A minibinder against the protein component of ribonuclease P

A tryptophan on a strand is the most distinctive residue of this site on the ribonuclease P protein component from Tissierellia. The site also includes a tyrosine, a phenylalanine, a leucine, several small polar residues and many lysines and arginines. The binder is a helical protein of 67 residues that meets this surface with its first and third helices and a loop. All structures and effects on binding described here are computed, and none has been measured.

Target sequence: MKKEIRLRKNREFQTVYRRGKNFWNKEFTIFIRPTNKKRARFGVSITKKFGKANKRNLIKRRIKEIIRLNVCDLGLGYEMVILPKKNTLEIDYIELEKSLLRLINCALKKVLN

Starting binder sequence: QMSREEEIIEAEEFVESMRGFVEESDLERFLEMHKSGKISLREFMRKIVERLMEEVERDFKKGNQNQ

Predicted complex (target, then binder):
């Protein structure tokens, strides 16, 4: 992910968790809040009990790649934090992509309408 | 405005969204506190978010690297 679209500070993640709406499916929980800016920003949070560090880093890379390739970050203002559940280790990239994009699209329709 | 039953349903749904991220005993305890009227829906969500913040490893630990 580009530096400009990345949530970086603990307080930024905290704001999204505390003020955003959450949406979930079997693979993910996401939190999203609208902003008054014309650009989307994204963070990925993974619990330590998700798995070993190499497994956590693999899933983070896949999520960041899915966002980079499929999500337009210009024009709409929002901040989103993505939390993968442990079962994301059991599905391939294509299934991960489908699950995440369906959830993001559903959430955007409900929050930004 | 939300009815009490609507708030309980929302709290139960929030617990489902947090399973696997937050300790089950914390989820159950906070939900019971809300159902019994000891804490508001907003306080309930705040407590769960505080626990979530304790469990997660965020991208800022990777801020020394671009990946």
């Amino acid at each position: 992910m580009k530096k400009e679209i990345r949530l970086r500070k603990n307080r930024e993640f905290q704001t999204v968790y505390r003020r955003g709406k959450n949406f979930w499916n079997k693979e993910f929980t996401i939190f999203i809040r609208p902003t008054n800016k014309k650009r989307a920003r994204f963070g990925v949070s993974i619990t330590k009990k998700f798995g070993k560090a190499n497994k956590r880093n693999l899933i983070k890379r896949r999520i960041k790649e899915i966002i980079r390739l499929n999500v337009c970050d210009l024009g709409l203002g929002y901040e989103m934090v993505i939390l993968p559940k442990k079962n994301t280790l059991e599905i391939d990239y294509i299934e991960l992509e489908k699950s995440l994009l369906r959830l993001i699209n559903c959430a955007l329709k409900k929050v930004l309408n | 405005q939300m009815s009490r039953e609507e708030e309980i349903i929302e709290a139960e749904e929030f617990v489902e969204s947090m399973r696997g991220f937050v300790e089950e005993s914390d989820l159950e305890r906070f939900l019971e506190m809300h159902k019994s009227g000891k804490i508001s829906l907003r306080e309930f969500m705040r407590k769960i978010v505080e626990r979530l913040m304790e469990e997660v490893e965020r991208d800022f630990k990777k801020g020394n690297q671009n990946q």

Each design makes replacements in the working design, the best binder so far, and is compared with it.

(1) Ser17Met replaces a first-helix serine that hydrogen-bonds to target Asn22, rests against Trp24 and makes a backbone hydrogen bond to Thr29. Predicted affinity falls sharply, and the serine stays. Methionine touches all three but loses the bond to Asn22, while binder Phe14 and Met18 leave target Phe31. The longer side chain probably both removes a polar anchor and disturbs the packing nearby.

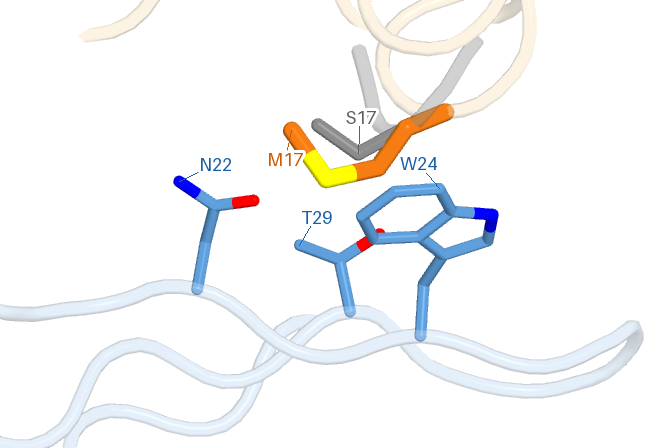
Ser17Met beside target Asn22, Trp24 and Thr29, with the old side chain gray, the new one orange and target residues blue. Throughout, dashed lines are the polar contacts of just the one model drawn; the text counts only contacts that most of the models share.

(2) Phe21Leu alters a loop residue lying against target Thr29, Thr47, Leu83, Pro84 and Lys85. The replacement is computed to be favorable, and this becomes the working design. Leucine keeps these neighbors except Pro84. Since no contact is gained, the reason is uncertain, but a smaller aliphatic group may fit here more easily than a rigid ring.

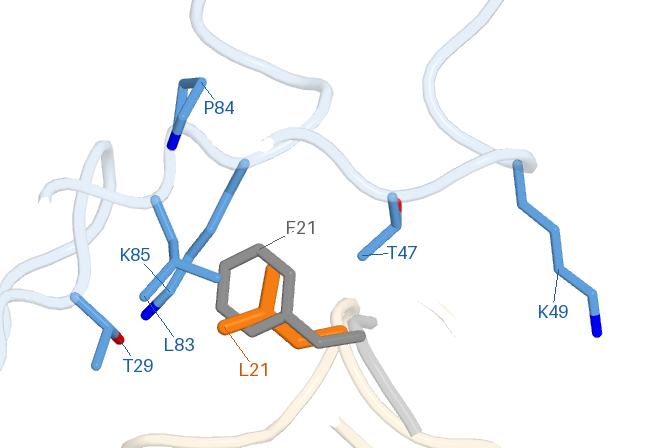
Phe21Leu among target Thr29, Thr47, Lys49, Leu83, Pro84 and Lys85.

(3) Val49Ile/Glu55Met changes the third helix, where the valine touches target Tyr17 and the glutamate touches Thr47 and bonds to Lys48, backbone to backbone. Predicted affinity is about the same, and neither replacement is kept. Isoleucine adds target Arg18 to its contacts, and methionine adds Lys49. The backbone bond survives, as it needs no particular side chain, and the glutamate's charge appears dispensable.

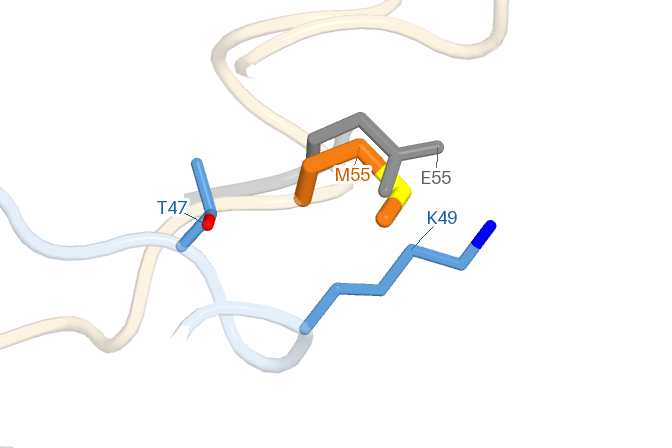
Glu55Met beside target Thr47 and Lys49.

(4) Met53His/Val56Tyr replaces a methionine resting on target Gln14 and Tyr17 and a valine resting on Ser45 and Ile46. The predicted effect is strongly negative, so the pair is discarded. Histidine leaves target Tyr17 for Asn10 and hydrogen-bonds to Gln14, while tyrosine extends to Thr47. Binder Leu21 loses target Thr47, and binder Glu54 loses its backbone bond to target Lys48. The new tyrosine may crowd the loop, though either replacement could be responsible.

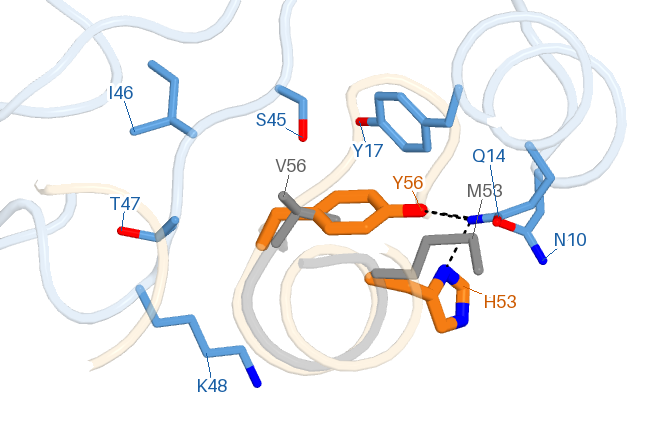
Met53His/Val56Tyr with target Asn10, Gln14, Tyr17, Ser45, Ile46 and Thr47.

(5) Leu21Tyr/Leu52Ile involves two leucines that share target Leu83. The first also touches target Thr29, Thr47 and Lys85, and the second Tyr17 and Phe31. The design is far inferior by the score and is dropped. Tyrosine hydrogen-bonds to the target backbone at Ser45 and Pro84, isoleucine loses Leu83, and the binder shifts. Its first helix gains contacts with target Trp24 and Thr29, but binder Ser17 loses both hydrogen bonds. That displacement may explain the cost, which cannot be assigned to one replacement.

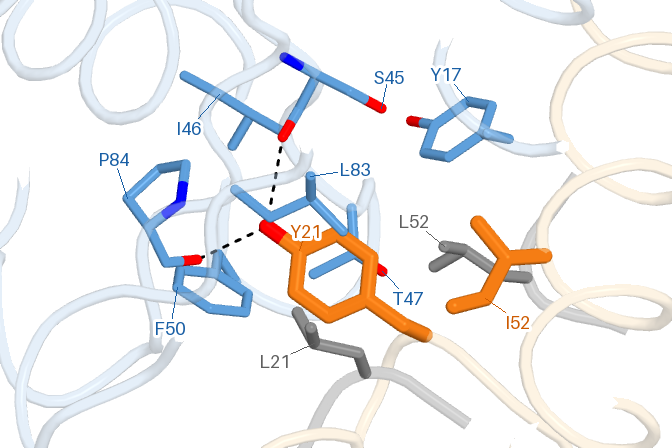
Leu21Tyr/Leu52Ile with target Tyr17, Ser45, Ile46, Thr47, Leu83 and Pro84.

(6) Asp59Gly removes a third-helix side chain that only grazes target Arg6 and Lys60. The predicted effect is neutral, and the working design stands. Glycine has no lasting contact with the target. Binder Glu54 loses its bond to target Lys48, and binder Glu57 its links to target Ile46 and Arg56, which suggests that these interactions contribute little.

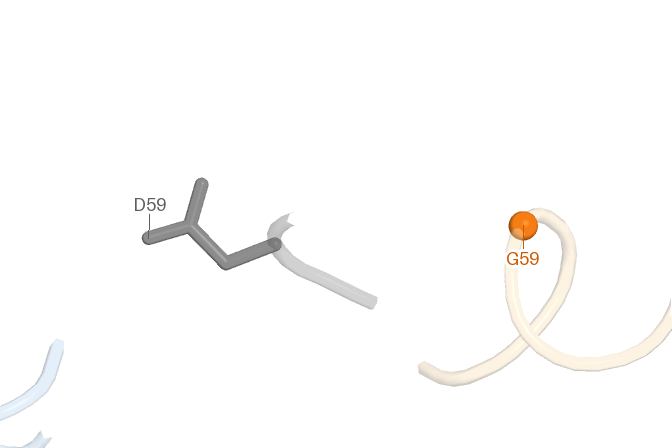
Asp59Gly, with the old binder superimposed on the new pose and no target residue near enough to draw.

(7) Gln65Glu adds a negative charge near the binder's C terminus, where the glutamine has no stable partner on the target. Predicted affinity hardly moves, and the replacement is not retained. Glutamate finds no partner either, so a charge this loosely placed seems to gain little from the basic surface.

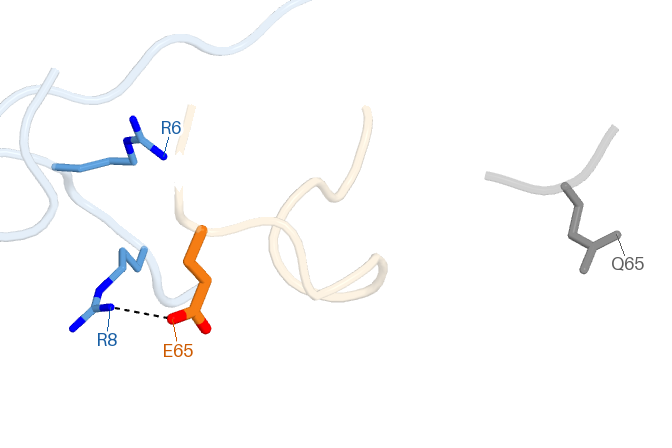
Gln65Glu with target Arg6 and Arg8, the old binder superimposed on the new pose.

(8) Val56Ile slightly enlarges the valine that lies on target Ser45 and Ile46. The two designs are about level by the score, and valine remains. Isoleucine keeps target Ser45 and exchanges Ile46 for Tyr17, apparently trading one nonpolar contact for another of similar worth.

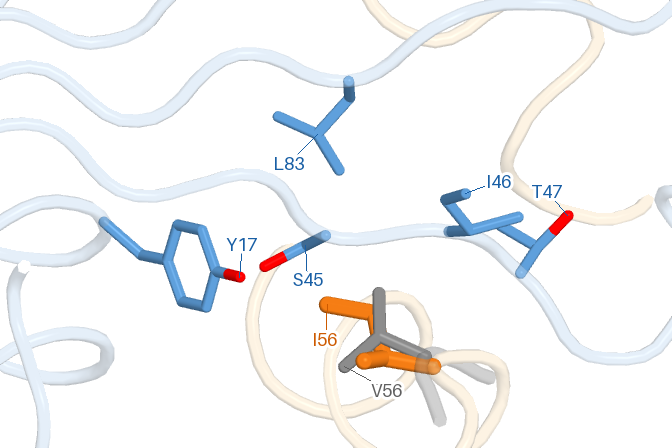
Val56Ile among target Tyr17, Ser45, Ile46, Thr47 and Leu83.

(9) Glu54Ala/Glu55Lys replaces two glutamates that make backbone hydrogen bonds to target Lys48, the second also touching Thr47. The pair is expected to hurt greatly and is rejected. Alanine makes no persistent contact, and lysine keeps the backbone bond but leaves Thr47. Electrostatics is a likely cause, because two negative charges vanish and a positive one appears near target Lys48 and Lys49. The share of each replacement is unknown.

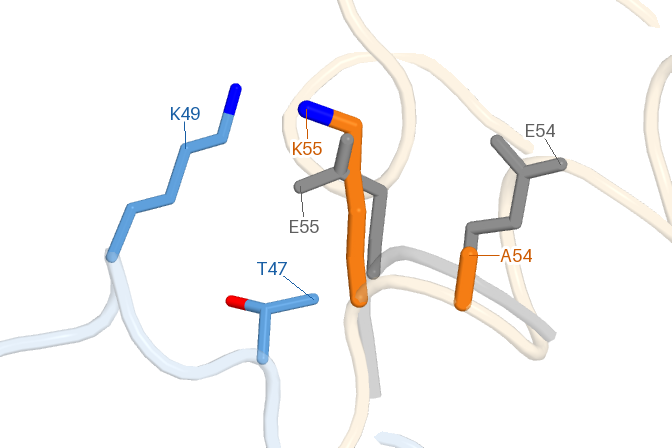
Glu54Ala/Glu55Lys beside target Thr47 and Lys49.

(10) Arg46Met/Val49Ile alters neighboring turns of the third helix. The arginine has no regular contact, although it lies near target Arg18 in the starting complex, and the valine touches target Tyr17. Predicted affinity rises, and both replacements enter the working design. Methionine lies against target Arg18, while isoleucine spans Tyr17 and Arg18. Nonpolar packing in place of a like charge plausibly accounts for the gain. The neutral result of design 3, which also contains Val49Ile, points toward the methionine, but neither replacement is tested alone.

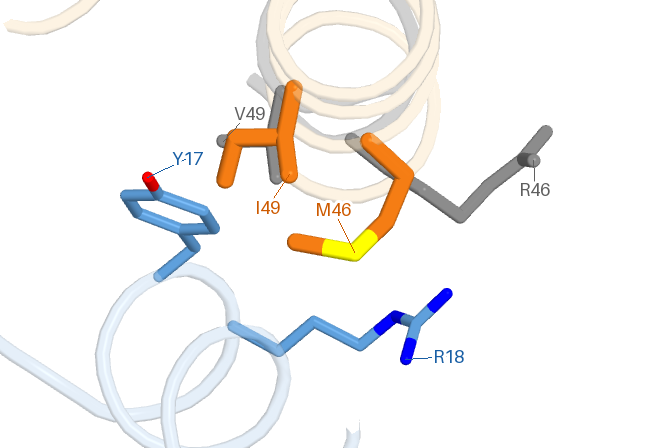
Arg46Met/Val49Ile beside target Tyr17 and Arg18.

(11) Lys62Glu/Gly63Asn changes the end of the third helix and the following loop, where neither residue holds on to the target. The pair is computed to be neutral and is set aside. The new residues are equally unengaged, which probably explains why even a charge reversal matters so little.

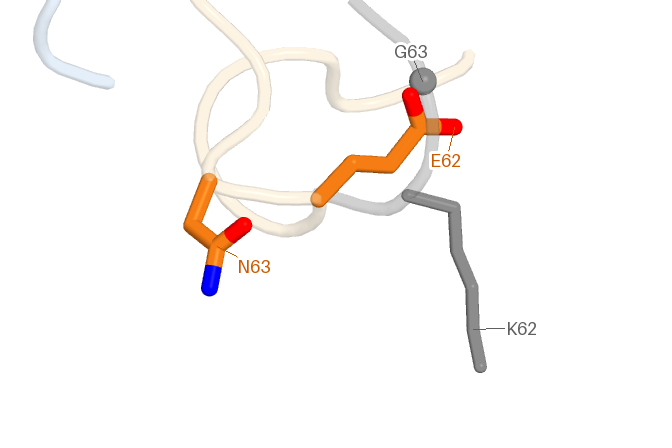
Lys62Glu/Gly63Asn, with no target residue close enough to show.

(12) Met53Glu/Gln65Glu puts acids in place of the methionine on target Gln14 and Tyr17 and the free glutamine in the binder's tail. Predicted affinity is essentially unchanged, as is the working design. Binder Glu53 keeps both contacts and forms a salt bridge with target Arg18, while the tail residue stays free. The bridge may only repay the cost of drawing a carboxylate partly out of water.

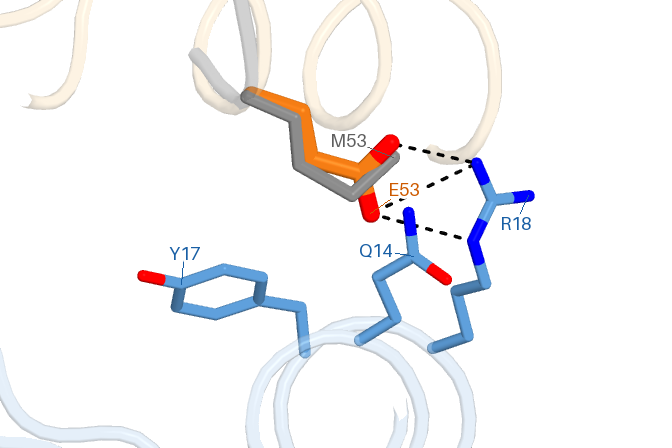
Met53Glu with target Gln14, Tyr17 and Arg18.

(13) Glu16Leu replaces a first-helix glutamate that leans on target Trp24. It is expected neither to help nor to hurt, and is not adopted. Leucine touches the same ring, and binder Glu13 now does too. The position may be too exposed for a more hydrophobic side chain to bring an advantage.

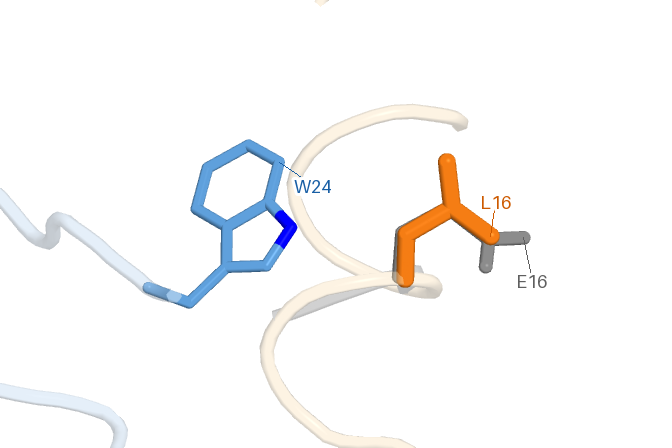
Glu16Leu beside target Trp24.

(14) Ser17Leu/Asp59Trp replaces the serine that engages target Asn22, Trp24 and Thr29, together with an aspartate that has no settled contact. The pair is computed to be highly unfavorable and is discarded. The binder cannot be placed reliably, so its new contacts are unknown. Loss of the serine would fit design 1, but the bulky tryptophan may also contribute.

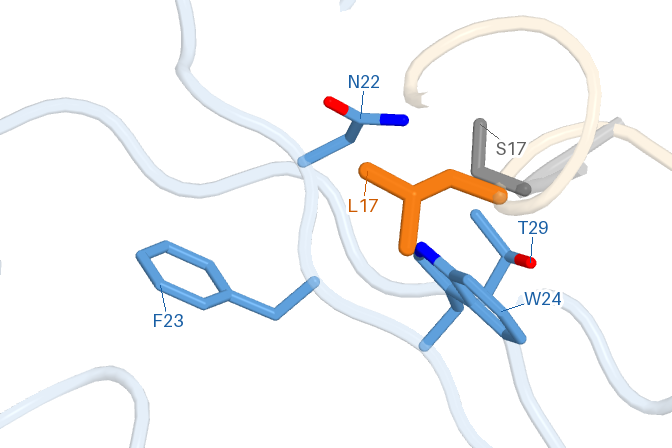
Ser17Leu superimposed on the earlier design's pose, with target Asn22, Phe23, Trp24 and Thr29.

(15) Val56Ile/Gln65Glu combines two earlier replacements, with the valine now touching target Ser45 and Thr47 and the glutamine still free. The predicted effect is negligible, and neither is carried forward. Isoleucine trades target Thr47 for Tyr17, and the new glutamate stays unpaired. Binder Leu52 loses target Tyr17, while binder Glu54 recovers a backbone bond to target Lys48. Contact seems merely to be redistributed.

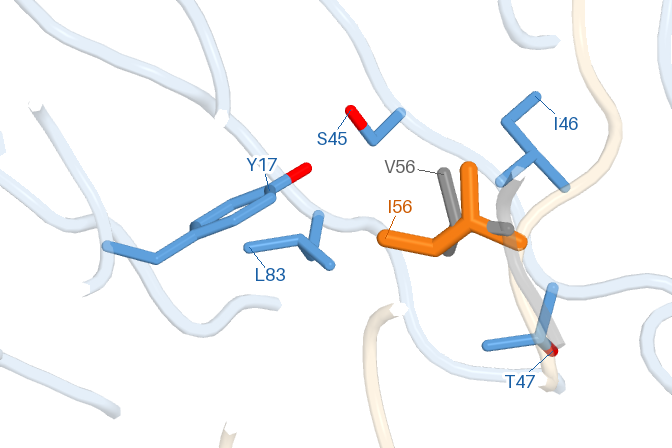
Val56Ile with target Tyr17, Ser45, Ile46, Thr47 and Leu83.

(16) Lys62Glu, now alone, reverses the charge of a lysine without a consistent target partner. Predicted affinity stays about where it is, and the lysine is retained. Glutamate only brushes target Arg8, presumably too lightly for the opposite charges to count.

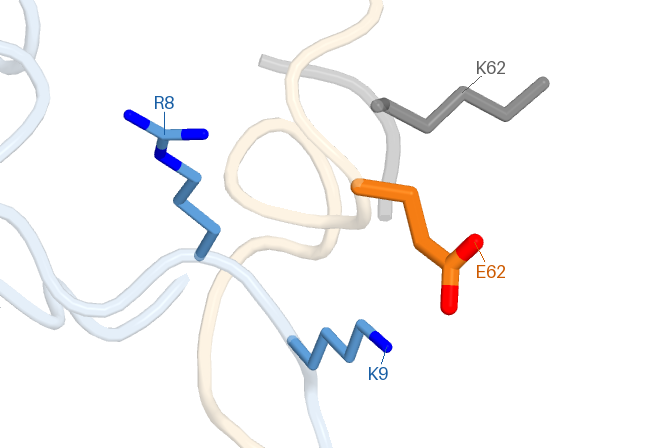
Lys62Glu with target Arg8 and Lys9, the old binder superimposed on the new pose.

(17) Leu21Ile/Arg58Ser changes the loop leucine on target Thr47, Leu83 and Lys85 and a third-helix arginine that currently has no firm contact. The design roughly ties by the score and is not taken up. Isoleucine loses target Thr47, while serine touches Phe13 and hydrogen-bonds to Ser45. Binder Glu55 gives up target Thr47 and forms a salt bridge with Lys49. These gains and losses may cancel.

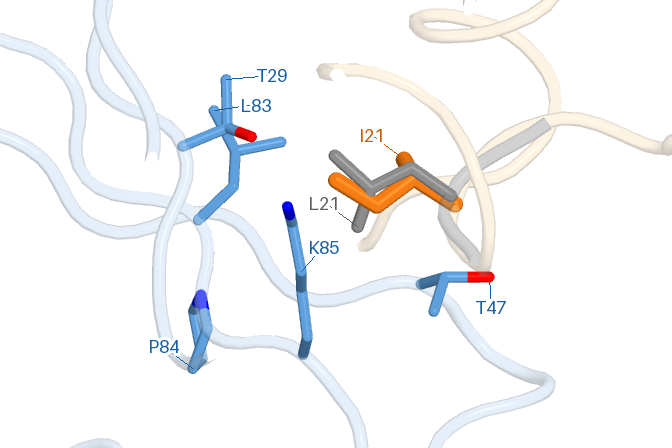
Leu21Ile among target Thr29, Thr47, Leu83, Pro84 and Lys85.

(18) Ser17Leu alone replaces the serine that bonds to target Asn22 and Thr29 beside Trp24. Predicted affinity falls steeply, and the working design keeps its serine. Leucine touches all three and preserves the backbone bond, but its side chain cannot hydrogen-bond to Asn22, and binder Leu21 loses target Lys85. The parallel with methionine suggests a need for small size, a hydroxyl group or both. This replacement could also suffice to explain design 14.

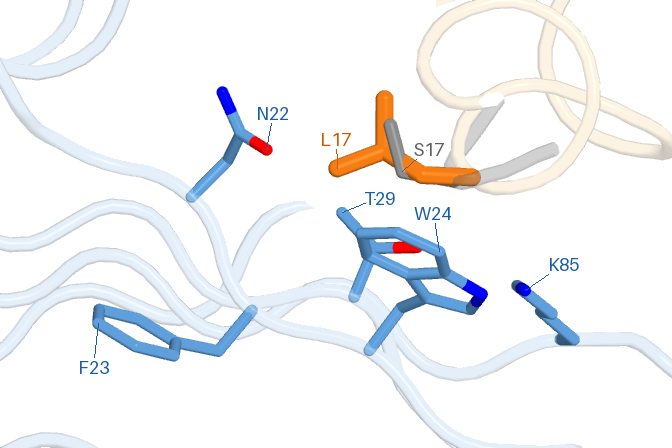
Ser17Leu with target Asn22, Phe23, Trp24, Thr29 and Lys85.

(19) Arg58Lys/Asp59Ala alters adjacent third-helix residues, neither in sustained contact with the target. No appreciable effect is predicted, and the pair is left out. Lysine touches target Lys48, and alanine touches Thr47, Lys48 and Arg56. Binder Arg42 gains a hydrogen bond to the backbone of target Arg18, but binder Lys62 approaches target Lys48, and that repulsion may offset the added contacts.

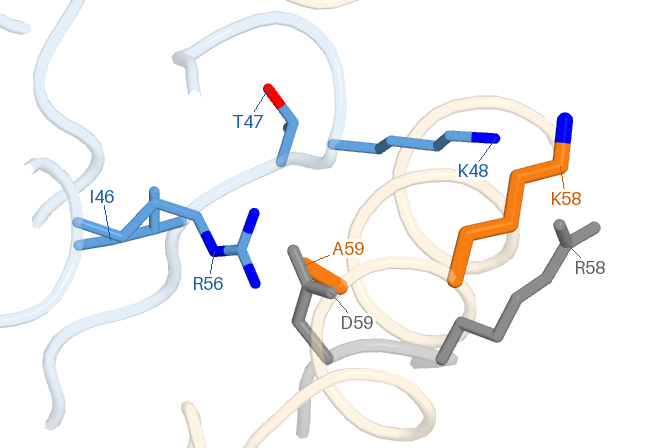
Arg58Lys/Asp59Ala with target Ile46, Thr47, Lys48 and Arg56.

The best binder overall is design 10, which carries Phe21Leu/Arg46Met/Val49Ile. Its predicted affinity exceeds that of the starting binder, and its interface is modelled with confidence.

Final binder sequence: QMSREEEIIEAEEFVESMRGLVEESDLERFLEMHKSGKISLREFMMKIIERLMEEVERDFKKGNQNQ

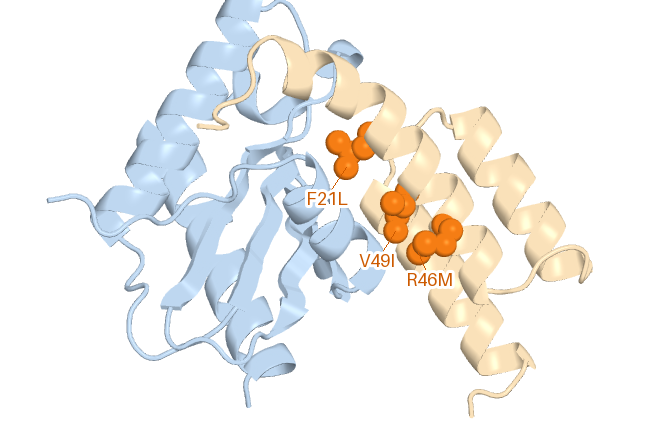
The whole final complex, with the target pale blue, the binder pale orange and the side chains of Phe21Leu/Arg46Met/Val49Ile as orange spheres.

Against this target, the predictions favor a small polar anchor supported by nonpolar packing. The anchor is binder Ser17, which bonds to target Asn22 and Thr29 beside Trp24, with binder Phe14 and Met18 covering target Phe31. Binder position 21 is best served by a medium aliphatic side chain against target Thr47, Leu83 and Lys85. On the third helix, the predictions favor Met46 and Ile49 together over target Tyr17 and Arg18. Binder Leu52 links target Tyr17, Phe31 and Leu83, while binder position 53 accepts methionine or glutamate, and position 56 valine or isoleucine.

The predictions most clearly disfavor a larger hydrophobic residue at binder position 17. On the evidence of paired replacements only, they also argue against tyrosine at positions 21 and 56, and against turning the acidic pair at 54 and 55 positive near target Lys48 and Lys49. Extra negative charge toward the binder's C terminus brings no predicted gain, despite the basic character of the target.